Biochemist: The target is a tetratricopeptide repeat protein from Flavobacteriia.

Target sequence: MYKILFFFFPIVILSQNNFEKGQILFNQKKYSEANTYFENHLKTNPEDYKAIEYLGDIAGYYKKWDEAIEKYKLLKEKFSTNANYHYKYGGAMGMKAKESSKFKALGMIDEIEESFKTAAKLDPKHTDTRWALLILYLELPGILGGSEKKSQKYADELMTISTIDGIMAKGHIEEYFKRYTTAEKFYIKGVNLTHSKTAYQRLINLYQKMKLPQKVKATQLESEKYNK

Starting minibinder: MTLVEAIKEFLHGVVETDSDASDEELFDMLLDALREWREENDPDLTDDDLIEIIESIPDYDGLLDNLARVVGYSDDDDFF

Structural biologist: Every structure and effect discussed here is a computed prediction, not a measurement.

Biochemist: What does L30->K + F80->W do to the binder?

Structural biologist: It is predicted to destabilize the complex severely. L30, in helix 2, grazes the target's F103, while lysine finds no lasting partner. At the binder's tail, tryptophan keeps target W131 and M168 but trades H172 and R202 for other neighbors, including a hydrogen bond to D165. A charge near F103 may be costly, though either mutation could be responsible.

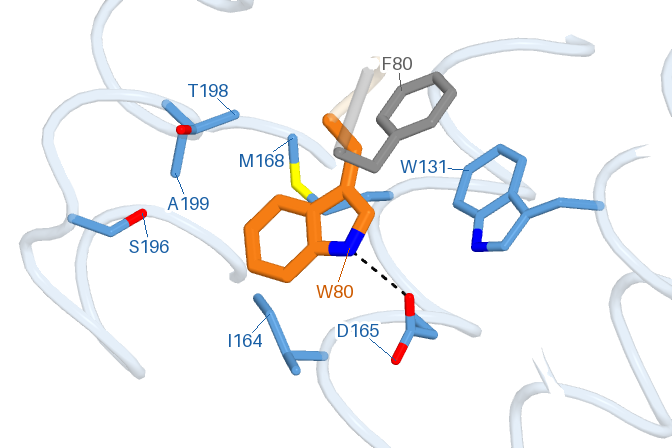
F80->W near target W131, D165 and M168, with the old side chain gray, the new one orange and target residues blue. The close-ups each come from a single predicted structure, whose polar contacts are dashed; the description keeps to bonds found in a majority of the models.

Biochemist: And L11->F + Y73->I?

Structural biologist: Predicted binding is weaker, so the starting design remains the reference. In helix 1, phenylalanine meets target F103 and L106 just as leucine does. In the tail loop, isoleucine keeps target W65 but loses G60 and M95, perhaps through its shorter reach.

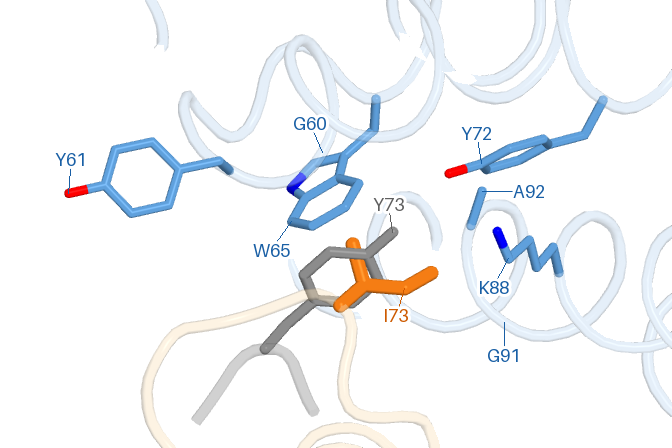
Y73->I beside target G60, Y61 and W65.

Biochemist: How does I57->M + F79->D fare?

Structural biologist: It is predicted to be tolerated, without gain, and is not kept. Methionine in helix 3 retains target L106 and exchanges K102 for L144. Aspartate gives up the packing of F79 against target W131, I135 and H172, suggesting that this tail ring is dispensable.

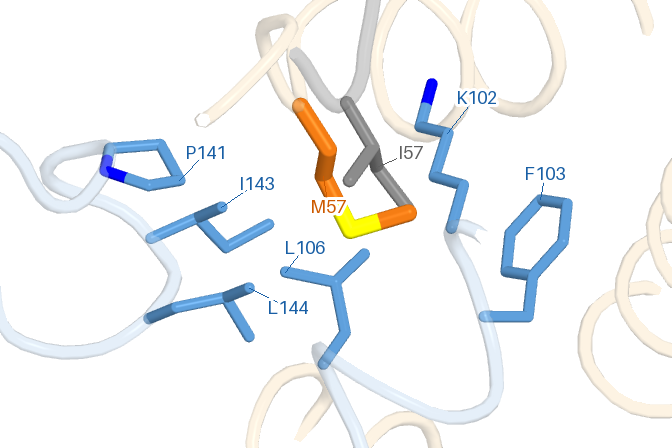
I57->M among target K102, L106 and L144.

Biochemist: What about I57->A + D78->S?

Structural biologist: That mutant is far less likely to bind, by the model. It cannot be placed reliably, so its contacts are unknown. In the reference, I57 lies against target K102 and L106, whereas D78 only brushes T198. I suspect alanine is too small to maintain that packing, but the mutations are not separated.

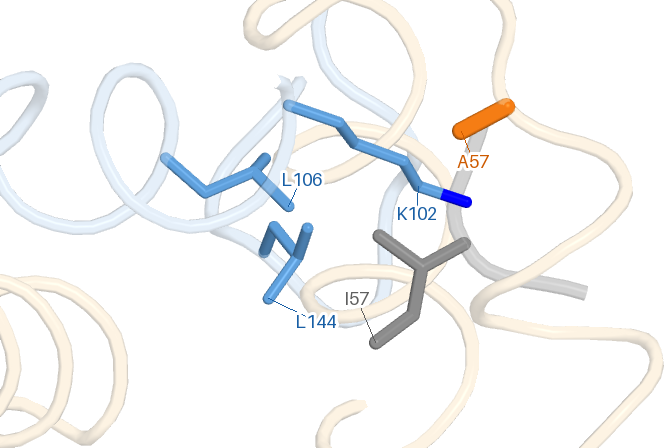
I57->A overlaid on the reference pose, with target K102, L106 and L144.

Biochemist: What happens with Y60->F + V71->F?

Structural biologist: The pair is predicted to stabilize the complex greatly and becomes the reference. Loop residue 60 sheds its hydroxyl, stays against target L106, L140 and L144, and swaps I109 and P141 for K102. In helix 4, F71 meets the same target residues as valine, Y87 and G91. Plausibly, a plain ring suits the leucine patch, and a larger side chain fills the room beside glycine. Neither mutation can take the credit alone.

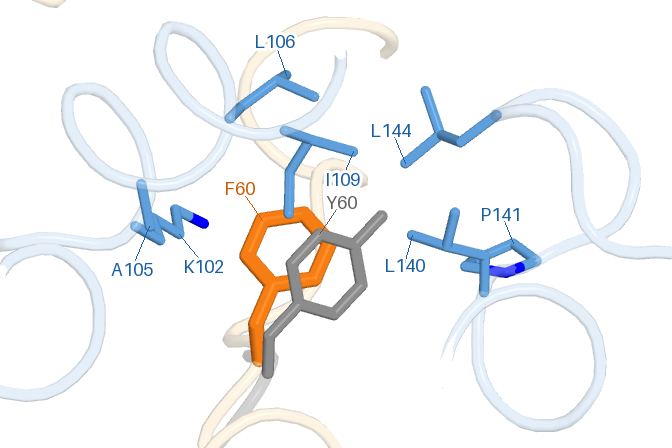
Y60->F with target K102, L106, L140 and L144.

Biochemist: From there, what does L63->F + F71->N give?

Structural biologist: Much weaker predicted binding. In helix 4, residue 63 picks up target I135 but loses L140 and a backbone hydrogen bond to E139. Asparagine donates or accepts a hydrogen bond at target Y87 but no longer covers G91. That polar contact may be a poor substitute for a ring's broad surface.

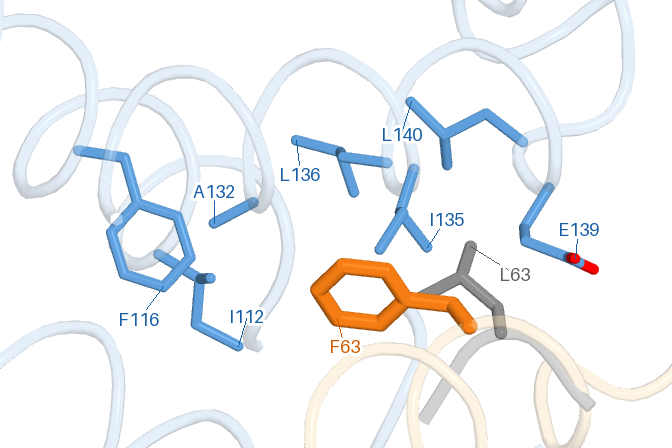
L63->F near target I135, L136, E139 and L140.

Biochemist: And L64->F + F71->S?

Structural biologist: The calculation disfavors it. F64, also in helix 4, adds target A105 and I109 to leucine's partners, A97 and K98. Serine, however, hardly reaches target Y87 and G91, and that loss may outweigh the added packing. The reference keeps F71.

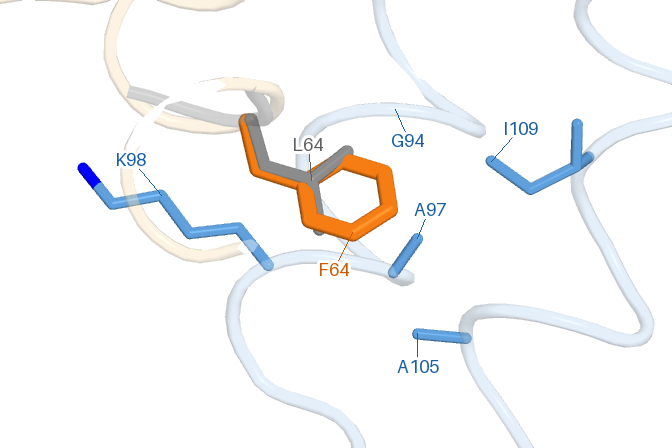
L64->F beside target A97, K98, A105 and I109.

Biochemist: What is the effect of F60->N + N66->V?

Structural biologist: It is predicted to be highly damaging, and there is no trustworthy arrangement to inspect. The mutant removes the ring from the target's leucine patch, along with the helix 4 amide that hydrogen bonds to target E139. Either loss could matter.

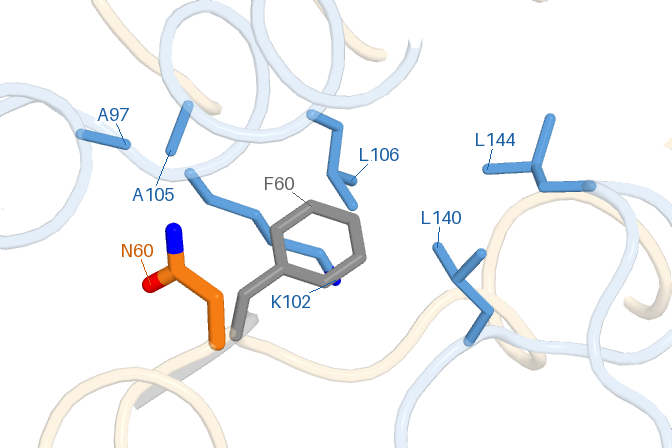
F60->N with target L106, L140 and L144.

Biochemist: How about S19->D + P58->K?

Structural biologist: Predicted binding is essentially unchanged, so the reference stands. Loop residue 19 loses its backbone hydrogen bond to target K104. Residue 58, in helix 3, moves from target P141 and L144 to K102 and F103, gaining a backbone hydrogen bond to K102. These changes may offset each other.

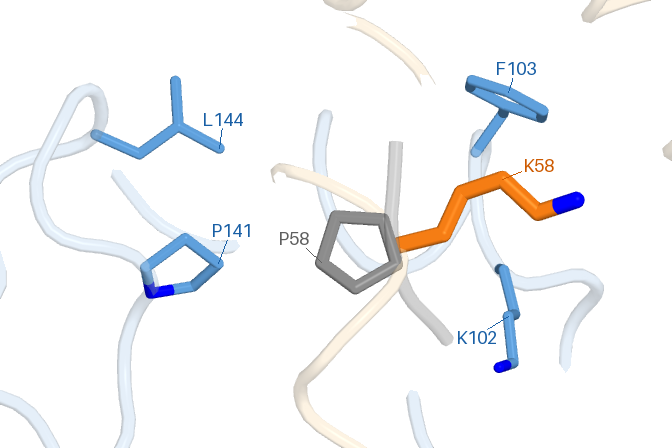
P58->K among target K102, F103, P141 and L144.

Biochemist: What comes of F60->H + D65->E?

Structural biologist: This pair is predicted to destabilize the complex. Glutamate in helix 4 preserves the salt bridge to target K98. Histidine keeps target L106 and gains P141, but loses K102, L140 and L144. The likelier cause is therefore a more polar ring on a hydrophobic surface, consistent with the asparagine mutant at 60.

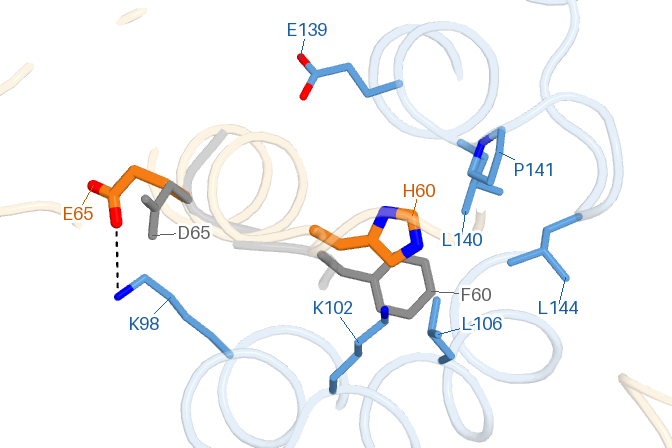
F60->H + D65->E with target K98, L106, L140 and P141.

Biochemist: And P58->L + D77->E?

Structural biologist: That is predicted to be advantageous, and both mutations enter the reference. Leucine leaves proline's target partners, P141 and L144, for K102 and F103, with a backbone hydrogen bond to K102. Tail residue 77 has no persistent contact before or after. Lysine at 58 finds the same partners without a net gain, so contacts alone do not explain this. Leucine may suit the F103 ring better, but the accompanying mutations differ too.

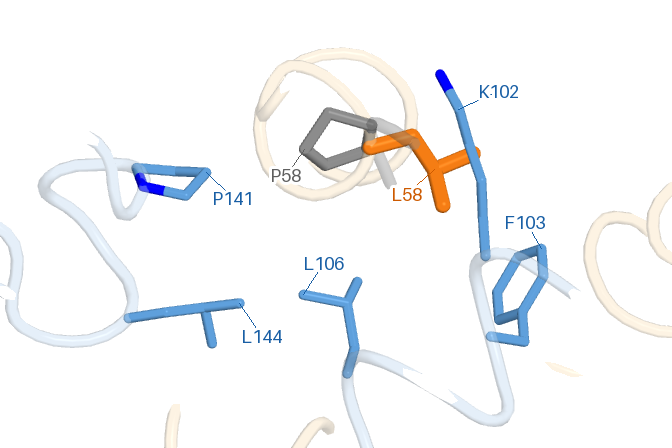
P58->L near target K102, F103, P141 and L144.

Biochemist: Where does Y73->V + F79->L land?

Structural biologist: It is about as likely to bind as the reference, by the model, and is set aside. In this reference, Y73 merely skims target Y61, while valine reaches W65 and M95. Leucine keeps the contact of F79 with target R202 and adds Q201. Extra packing from the tail apparently buys little.

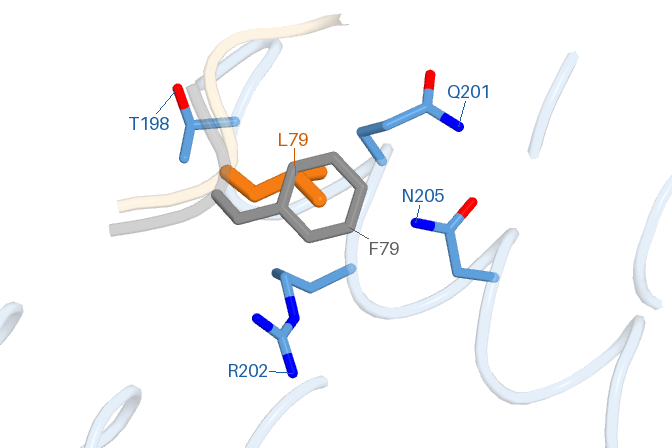
F79->L beside target Q201 and R202.

Biochemist: What about L64->F + F80->R?

Structural biologist: The calculation neither favors nor disfavors it, so neither mutation stays. F64 again extends to target A105 and I109, and here to G94. Arginine keeps target W131 and replaces packing on I135 and H172 with a salt bridge to D128 and a backbone hydrogen bond to T198. Since F64 is accommodated here, F71->S looks the more probable cause of the earlier setback.

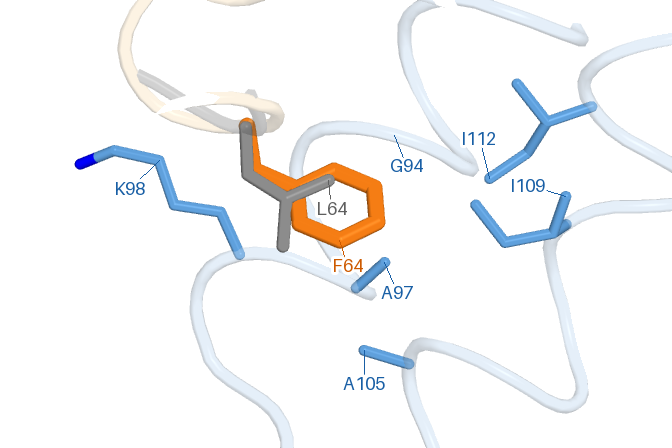
L64->F among target G94, A97, K98, A105 and I109.

Biochemist: How does L26->H + F80->R compare?

Structural biologist: Predicted binding stays level, and the reference is unchanged. Histidine in helix 2 rests on target F103, as leucine does. Arginine now pairs with target D128 and D165, while the binder's F79 takes up target W131, I135 and H172, possibly standing in for the missing ring.

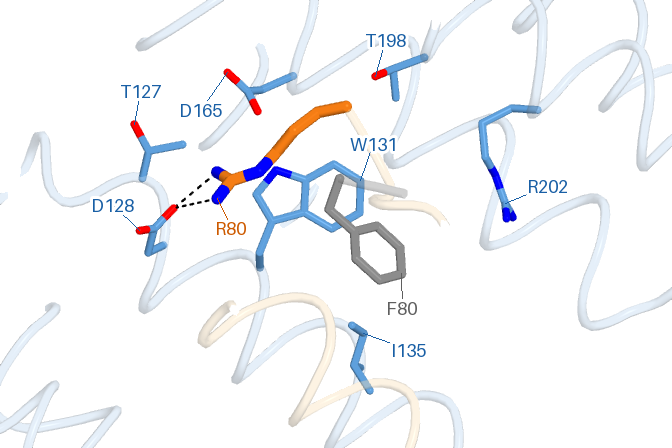
F80->R with target D128, W131, D165 and T198.

Biochemist: And L26->H + N66->D?

Structural biologist: This mutant is predicted to be tolerated, though it is not carried forward. Histidine again keeps target F103. Aspartate still touches target I135, but loses the hydrogen bond to E139 and puts a negative charge beside it. The contacts do not explain why that carries no evident penalty. It does suggest that F60->N + N66->V suffers from more than a lost hydrogen bond.

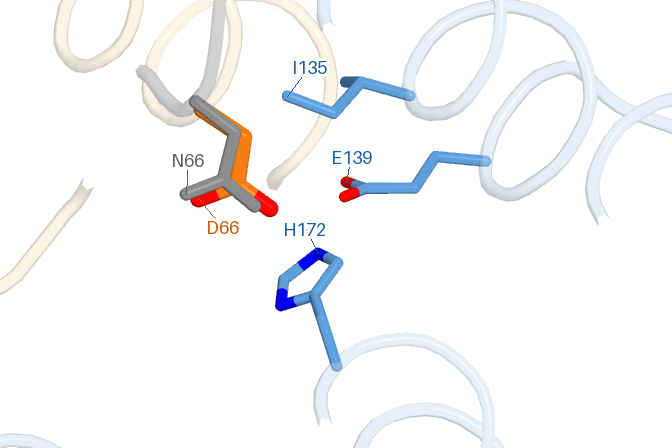
N66->D near target I135, E139 and H172.

Biochemist: What does L3->Y + Y73->E do?

Structural biologist: It is predicted to be neutral and is not adopted. Residue 3, in helix 1, makes only glancing contact with target I143 as either side chain. Glutamate loses tyrosine's faint touch on target Y61. Both positions seem peripheral in this reference.

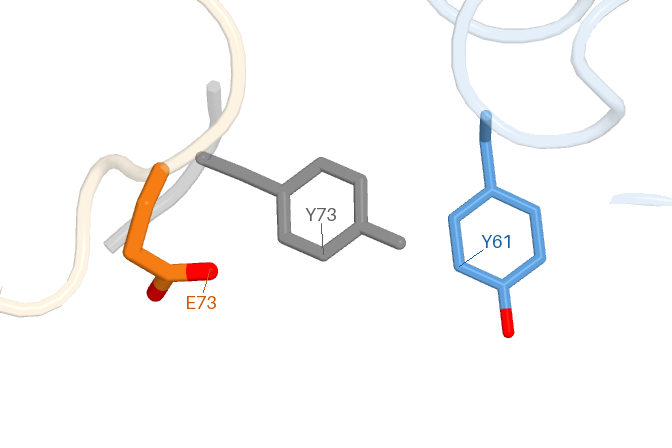
Y73->E beside target Y61.

Biochemist: Which design is best overall?

Structural biologist: The one carrying P58->L + Y60->F + V71->F + D77->E. Its predicted binding is far stronger than the starting design's, and its interface is modelled with confidence.

Its sequence: MTLVEAIKEFLHGVVETDSDASDEELFDMLLDALREWREENDPDLTDDDLIEIIESILDFDGLLDNLARVFGYSDDEDFF

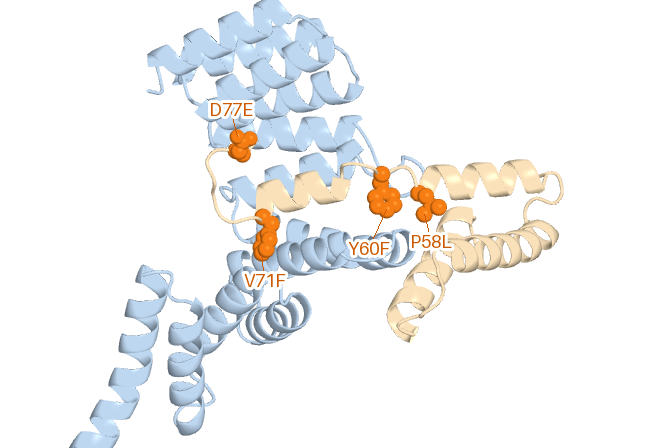
The whole final complex, with the target pale blue, the binder pale orange and side chains that differ from the start as orange spheres.

Biochemist: So what does this target want from a binder?

Structural biologist: The predictions favor hydrophobic coverage of two regions. Around target F103 and L106, the binder supplies L11, F27, I57, L58 and F60. Along helix 4, L63 and L67 cover target I135 and its neighbors, and F71 lies over target Y87, G91 and M95. Phenylalanine at 60 and 71 has the best support, followed by leucine at 58 and a sizeable nonpolar residue at 57, although all the evidence comes from paired mutations.

Modelled salt bridges border those regions: binder K8 with target D110, and binder D18, D61 and D65 with target K104, K102 and K98, respectively. Their individual worth is untested.

The calculations argue against polar side chains at 60 or 71 and, less certainly, against alanine at 57 or lysine at 30. Binder positions 26, 64, 66, 73, 79 and 80 each accept some substitutions, but added contacts there bring no predicted gain in these mutants.